Target: ADP-ribosyl-(dinitrogen reductase) hydrolase from Xanthomonadaceae

Target sequence: MVYIHSTARRNGPGIVSKEFKISAKVLEKLREKHGVSREEVHEAFLNRTGPMFSDDREDHRTDPPTMWFCSVTDRNRILKVLYVEREDFFYIKSAYCPTDGSDDLYVKLCAREGVTISLP

Starting minibinder, 94 residues: QIYYNSAQQLREQAKRLKKKKDDPEAAKFYKKNILQSAKINILFANEKEAKIWLDPKDENSPMKIAKKIFSKEELKEIEEALEKRFPGKLKKLQ

A model of the two together, with the target as the first chain:
């Protein structure tokens, strides 16, 4: 499967100016399905060293678009974080350890934007 | 709910850096990540966000927090990222 279209976000969250929000339903999914805690999502945002990308795939396109990035927790666990930006908050849709090559894709997308990063 | 804006992100990162004082290698690594995160946030910022970052009247602006935790050499990297993002506009944004 080829992730053909992701675009670097230009209008924030380059400098993060919003809180993020995880609903109780999403948090339950993160815990039960992915083994990811709220604190790990917080750490992933704090430890992010690359830009955030929109998911521009035509059959997945939303308004507002789903944004994503890869980062690490404080214990060096790789997480892919998906969210939507609204006026008030970043609304977390999911977070999980990627097993589908999204981490390698993220590194390539960063390189395309002139940003060199490393993931474990 | 967890609050993030540019000042709050860097403030929280600075607090976590202080908690790593007993592990100098972890502190060094974390500080490098804070610097990279700041540079990326600047490179993808708009002018409104840059004004928040550089606000001379905010004692807790991201730039003032950065001045407390980074060396002159590291601050030069931040200044270079700002100039690359906003060429010839930094005086106007302050």
């Amino acid at each position: 499967m080829v992730y053909i279209h992701s675009t670097a976000r230009r209008n924030g969250p380059g400098i993060v100016s919003k809180e993020f929000k995880i609903s109780a339903k999403v948090l339950e999914k993160l815990r039960e399905k992915h083994g990811v805690s709220r604190e790990e999502v917080h750490e992933a945002f704090l430890n992010r060293t690359g830009p955030m990308f929109s998911d521009d795939r035509e059959d997945h396109r939303t308004d507002p678009p789903t944004m994503w990035f890869c980062s690490v927790t404080d214990r060096n666990r790789i997480l892919k974080v998906l969210y939507v930006e609204r006026e008030d908050f970043f609304y977390i849709k999911s977070a999980y350890c990627p097993t589908d090559g999204s981490d390698d894709l993220y590194v390539k997308l960063c390189a395309r934007e002139g940003v060199t990063i490393s993931l474990p | 709910q967890i609050y993030y804006n540019s000042a709050q992100q860097l403030r929280e990162q600075a607090k976590r850096l202080k908690k790593k004082k007993d592990d100098p290698e972890a502190a060094k690594f974390y500080k490098k990540n804070i610097l990279q995160s700041a540079k990326i946030n600047i490179l993808f910022a708009n002018e409104k966000e840059a004004k928040i970052w550089l606000d001379p009247k905010d004692e807790n602006s991201p730039m003032k927090i950065a001045k407390k935790i980074f060396s002159k050499e590291e601050l030069k990297e931040i200044e270079e990222a700002l100039e690359k993002r906003f060429p010839g506009k930094l005086k106007k944004l302050q």

All structures and binding effects described here were predicted by computation, and none was measured.

## Mutant 1: Asn41His

Asn41His, in binder helix 2, decreased predicted affinity relative to the starting design, which remained the reference. The asparagine had rested against target Gly14 and Ile15, shared a backbone hydrogen bond with Ile15 and hydrogen-bonded to Arg48. Histidine held none of these contacts, and the binder shifted. Its larger, rigid ring probably could not reproduce the amide's fit.

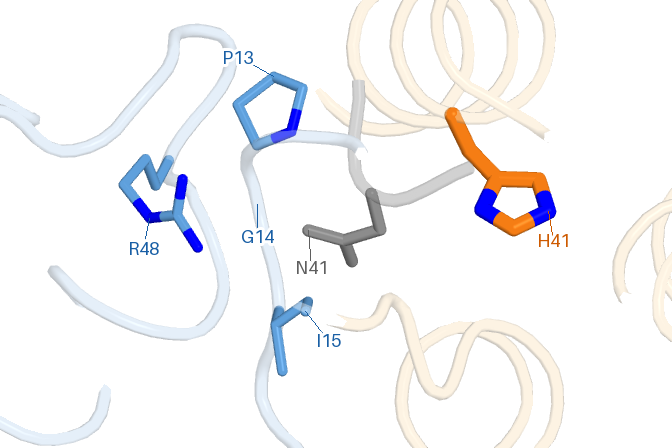
Asn41His near target Gly14, Ile15 and Arg48, with the old side chain gray, the new one orange and target residues blue. The close-ups each come from a single predicted structure, whose polar contacts are dashed; the text follows the consensus of the predictions, so the two can differ.

## Mutant 2: Asn5Leu

Predicted affinity decreased sharply with Asn5Leu, and the substitution was dropped. In the binder's N-terminal loop, Asn5 had only grazed target Val16, Ser17 and Lys18. The mutant could not be placed reliably on the target, so its contacts were unknown. A branched hydrophobic side chain may have been hard to accommodate here.

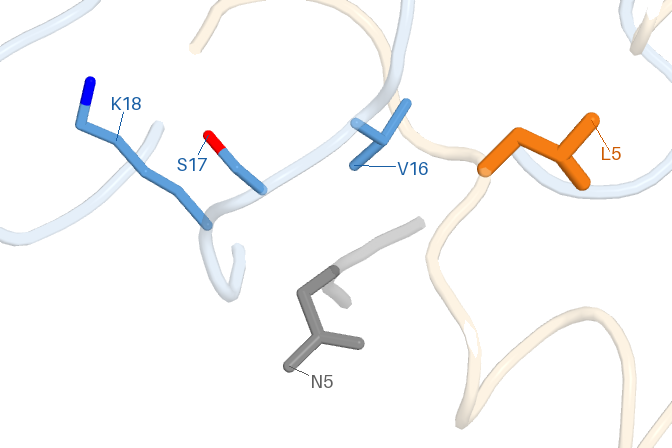
Asn5Leu beside target Val16, Ser17 and Lys18, with the mutant laid onto the reference pose.

## Mutant 3: Asn5Gly

Asn5Gly increased predicted affinity and became the reference. Glycine made only marginal contact with target Ile15 and Val16, but binder Tyr3 now reached target Lys18, while binder Ile2 left target Phe20. Removing the side chain plausibly gave the loop room or flexibility to settle against the target.

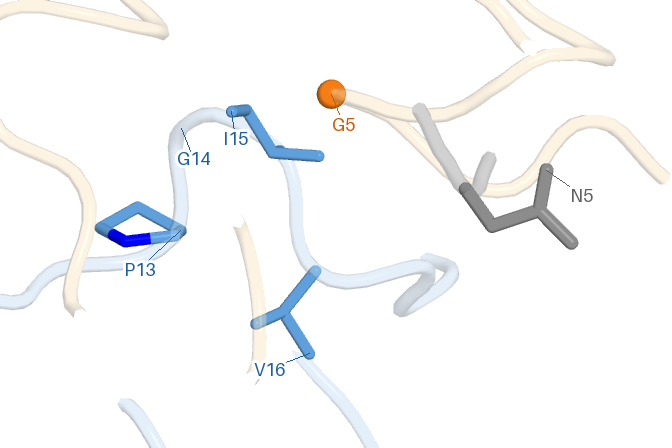
Asn5Gly near target Ile15 and Val16, with the old binder laid onto the new pose.

## Mutant 4: Gly5Trp

Gly5Trp caused a large decrease in predicted affinity, so glycine stayed. Despite its size, tryptophan merely brushed target Ile15, Val16 and Arg48. The binder moved, and its Tyr4 lost both a backbone hydrogen bond with target Lys18 and contact with Phe20. Together with the leucine result, this suggested that bulk at position 5 disturbed the loop's fit.

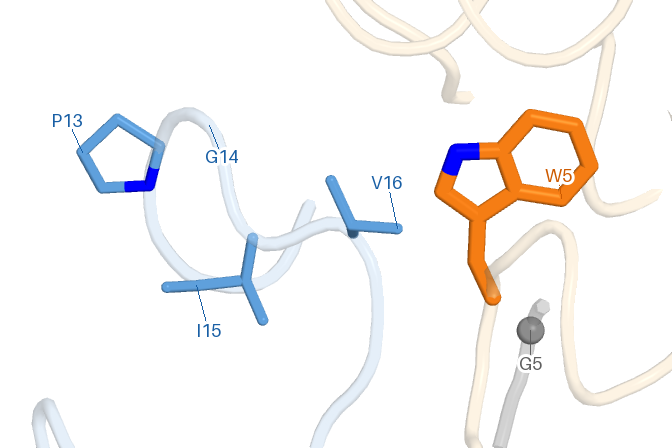
Gly5Trp with target Pro13, Gly14, Ile15 and Val16.

## Mutant 5: Gln36Tyr

With Gln36Tyr, in helix 2, predicted affinity decreased greatly, and the reference stood. Both side chains lay against target Thr49. Elsewhere, binder Arg16 gained a salt bridge to target Glu43, and binder Arg85 lost its hydrogen bond to target Asn11. The ring found no new partner, but the contacts did not explain so large a loss.

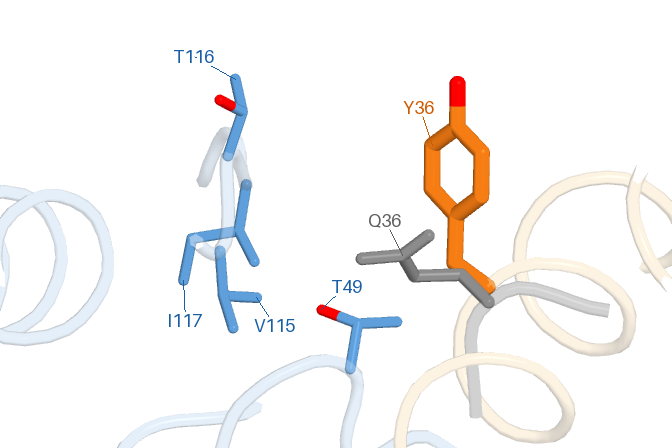
Gln36Tyr beside target Thr49, Val115, Thr116 and Ile117.

## Mutant 6: Ile40Trp

Ile40Trp, also in helix 2, strongly decreased predicted affinity and was discarded. Tryptophan covered the same target patch as isoleucine: Thr49, Gly50, Pro51 and Val115. However, binder Asn41 lost its hydrogen bond to target Arg48, and binder Phe44 came away from target Arg10 and Pro51. The larger ring appeared to occupy this mostly nonpolar patch at its neighbors' expense.

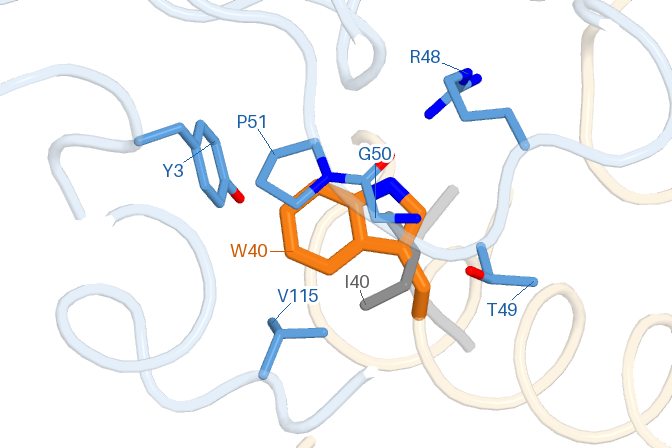
Ile40Trp with target Arg48, Thr49, Gly50, Pro51 and Val115.

## Mutant 7: Asn41Tyr

A large decrease in predicted affinity followed Asn41Tyr, and asparagine was retained. The hydrogen bond to target Arg48 disappeared, tyrosine found no stable partner, and the binder repositioned. As with histidine, a ring seemed a poor replacement for the compact amide, even one capable of hydrogen bonding.

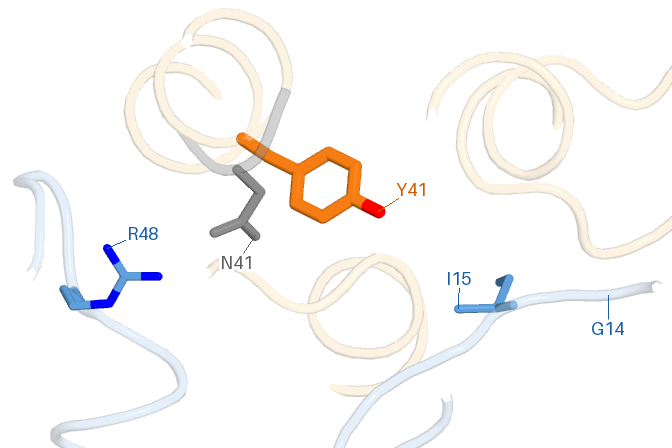
Asn41Tyr near target Gly14, Ile15 and Arg48.

## Mutant 8: Gln9Arg

Gln9Arg, in helix 1, decreased predicted affinity steeply and was not kept. Arginine preserved the contact with target Leu46 and added a hydrogen bond to the backbone of target Arg48, but placed its positive charge near that residue's own. The pose changed, and binder Tyr4 lost its packing against target Phe20 and His42. Repulsion probably outweighed the added bond.

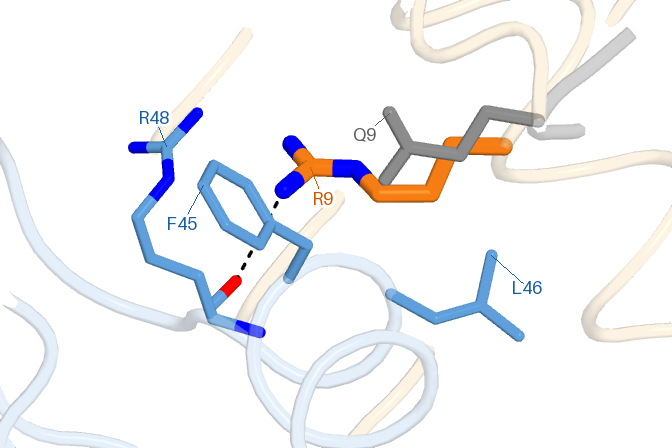
Gln9Arg beside target Phe45, Leu46 and Arg48.

## Mutant 9: Glu49Asp

Predicted affinity decreased with Glu49Asp, in helix 3, leaving the reference unchanged. Glutamate had leaned on target Ile15 and Val16, whereas the shorter aspartate scarcely reached Ile15. Binder Tyr4 also lost its hydrogen bond to target His42 and its contact with Leu46. The cost may have come from these indirect changes or from holding the charge closer to the backbone.

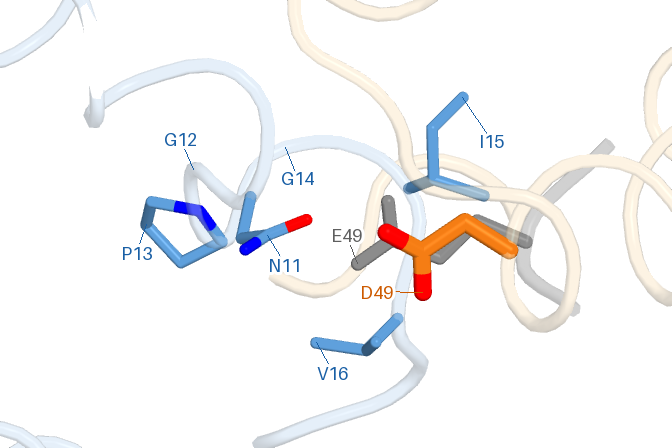
Glu49Asp with the target stretch from Asn11 to Val16.

## Mutant 10: Arg16Tyr

Arg16Tyr, in helix 1, brought a large decrease in predicted affinity and was set aside. Arginine had formed salt bridges with target Glu39 and Asp74 while touching Leu46. Tyrosine kept the Leu46 contact and hydrogen-bonded to Asp74, but the salt bridges vanished and the binder shifted. This acidic patch appeared to favor a positive charge over a neutral donor.

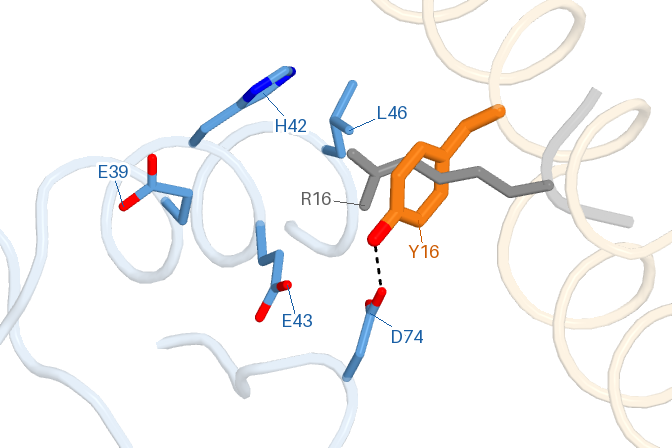
Arg16Tyr among target Glu39, Glu43, Leu46 and Asp74.

## Mutant 11: Glu49Leu

Glu49Leu left predicted affinity essentially unchanged, and the reference kept glutamate. Leucine gave up the contacts with target Ile15 and Val16 and made no lasting replacements. Those contacts therefore seemed dispensable, and their loss alone was unlikely to explain the aspartate result.

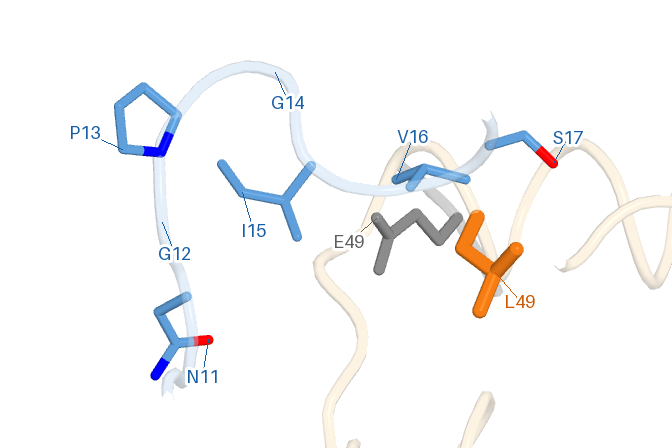
Glu49Leu with the target stretch from Asn11 to Ser17.

## Mutant 12: Glu12Ser

Predicted affinity decreased greatly with Glu12Ser, in helix 1, so it was not carried forward. Serine still touched target Leu46, but the binder moved, and its Gln1, Ile2 and Tyr3 lost contact with target Glu19, His42 and Ser17, respectively. Glutamate may have supported the pose indirectly, perhaps because it favors a helix more than serine does.

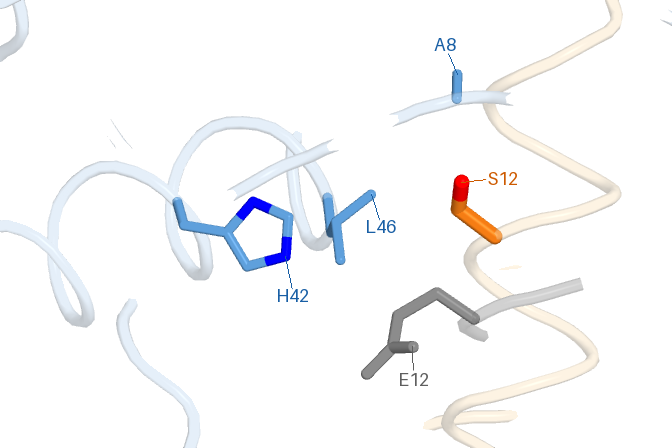
Glu12Ser near target His42 and Leu46.

## Mutant 13: Gln1Trp

Gln1Trp sharply decreased predicted affinity and was dropped. The terminal glutamine had rested on target Glu19, while tryptophan only skimmed Phe20. Binder Tyr3 separated from target Ser17 and Lys18, and binder Tyr4 lost its hydrogen bond to target His42. The bulky end residue probably loosened the adjoining loop.

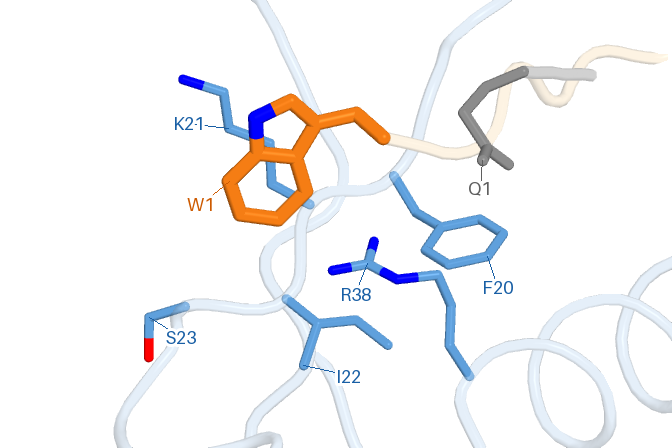
Gln1Trp near target Phe20, Lys21 and Arg38, with the old binder laid onto the new pose.

## Mutant 14: Ser37Val

For Ser37Val, in helix 2, the decrease in predicted affinity was large, and serine stayed. It had hydrogen-bonded to the backbone of target Arg48, whereas valine made only glancing contact with Leu46, Arg48 and Thr49. The binder shifted and lost N-terminal loop contacts. A branched side chain without a hydroxyl seemed ill suited to this close approach to the target backbone.

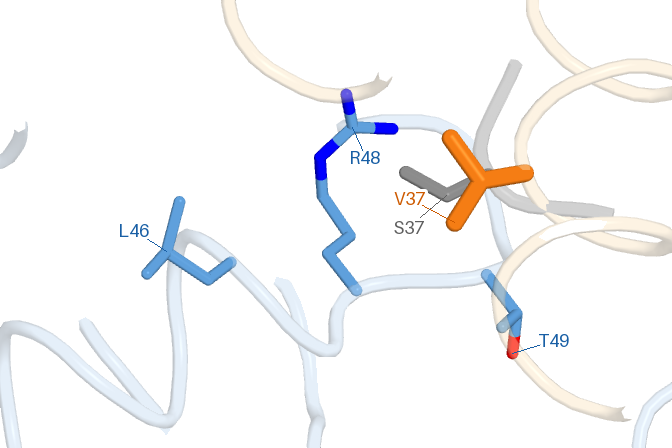
Ser37Val beside target Leu46, Arg48 and Thr49.

## Mutant 15: Glu12Phe

Glu12Phe decreased predicted affinity, though less than serine had, and the reference held. Phenylalanine, like glutamate, lay against target Leu46. Binder Tyr3 lost contact with target Lys18, and binder Arg85 its hydrogen bond to target Asn11. Since every residue tried here touched Leu46, that contact did not explain the preference for glutamate.

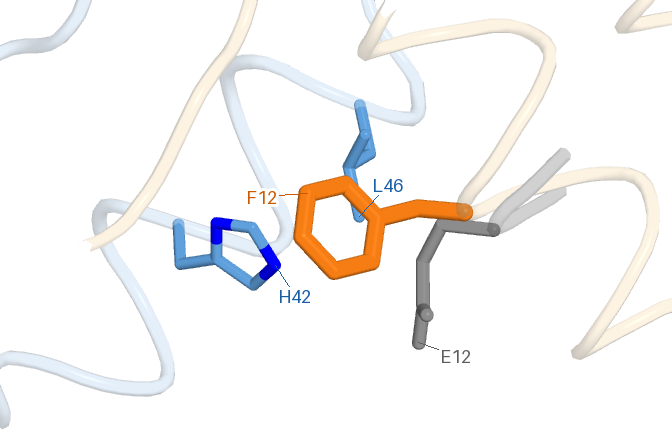
Glu12Phe with target His42 and Leu46.

## Mutant 16: Arg85Lys

Arg85Lys, in helix 5, produced a steep decrease in predicted affinity and was discarded. Lysine preserved the charge but lost the hydrogen bond to target Asn11 and found no other consistent contact. Arginine's longer reach and multiple donor groups may have mattered in this pose.

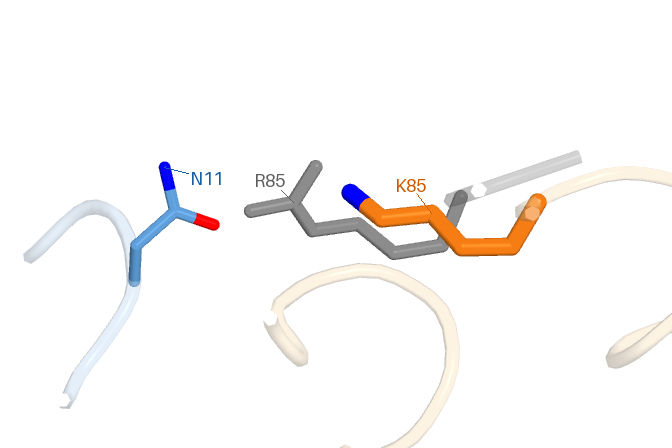
Arg85Lys near target Asn11.

## Mutant 17: Phe44Ile

Predicted affinity increased with Phe44Ile, in helix 2, which joined Asn5Gly in the new reference. Phenylalanine had contacted target Arg10, Pro51 and Glu113. In a shifted pose, isoleucine nestled against target Ile15, Pro51 and Met52 and formed a backbone hydrogen bond with Ile15. Binder Asn46 also paired with that backbone and touched target Val16. The smaller hydrophobic side chain plausibly let the two backbones meet, outweighing the lost bond between binder Arg85 and target Asn11.

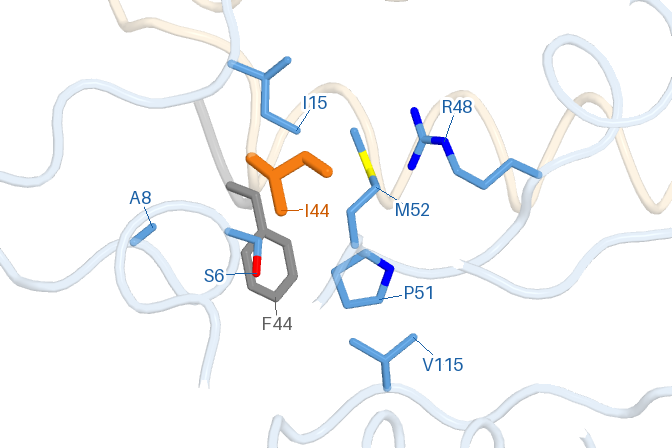
Phe44Ile among target Ile15, Arg48, Pro51 and Met52.

## Mutant 18: Glu47Leu

Glu47Leu, in helix 3, decreased predicted affinity and was not retained. Glutamate had hardly reached target Pro13, and leucine had no persistent target contact. Nearby, binder Asn46 lost its backbone bond with target Ile15 and its contact with Val16, while binder Ile44 left target Pro51. The effect was probably indirect, through the shape of this segment.

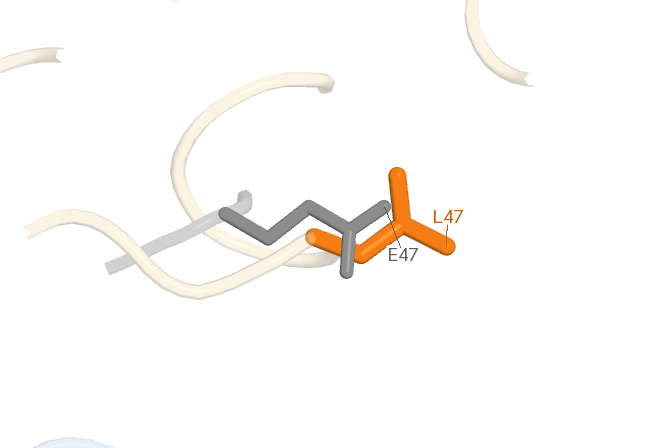
Glu47Leu, with no target residue close enough to be drawn.

## Final design

The best design was Asn5Gly/Phe44Ile, with a confidently modelled interface and a large increase in predicted affinity over the start.

Final sequence: QIYYGSAQQLREQAKRLKKKKDDPEAAKFYKKNILQSAKINILIANEKEAKIWLDPKDENSPMKIAKKIFSKEELKEIEEALEKRFPGKLKKLQ

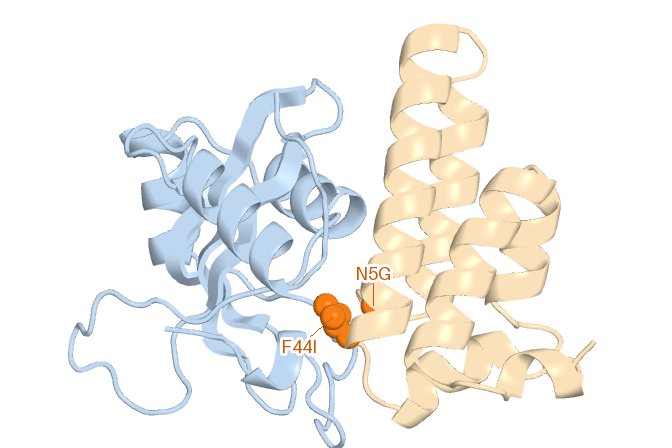
The final complex, with the target pale blue, the binder pale orange and the Asn5Gly/Phe44Ile substitutions marked by orange spheres.

## What the predictions favor

The modelled interface rested mainly on three parts of the binder. In the N-terminal loop, Tyr3 lay along target Ser17 to Glu19, while Tyr4 bonded to target His42 and the Lys18 backbone and met Phe20, Phe45 and Leu46. Neither tyrosine was substituted, but many weaker predictions involved losing their contacts. Glycine was favored at binder position 5, and added bulk at positions 1 or 5 was disfavored.

In helix 1, binder Gln9, Glu12, Gln13 and Arg16 surrounded target Leu46. The predictions favored a positive side chain at position 16, which in the final model bridged target Glu39, Glu43 and Asp74. They also favored keeping glutamate at 12 and avoiding arginine at 9, near target Arg48.

In helix 2, small polar Ser37 and Asn41 were favored for hydrogen bonding to target Arg48, and glutamine over tyrosine at 36. Isoleucine was preferred to the aromatics tried at binder positions 40 and 44, around target Pro51, with the backbones of binder Ile44 and Asn46 engaging target Ile15.

Beyond these regions, the predictions favored keeping binder Glu47 and, at least in the earlier pose, Arg85, while position 49 tolerated leucine but not aspartate. Every newly introduced aromatic ring decreased predicted affinity, and both increases came from smaller residues that appeared to let their neighbors fit the target better.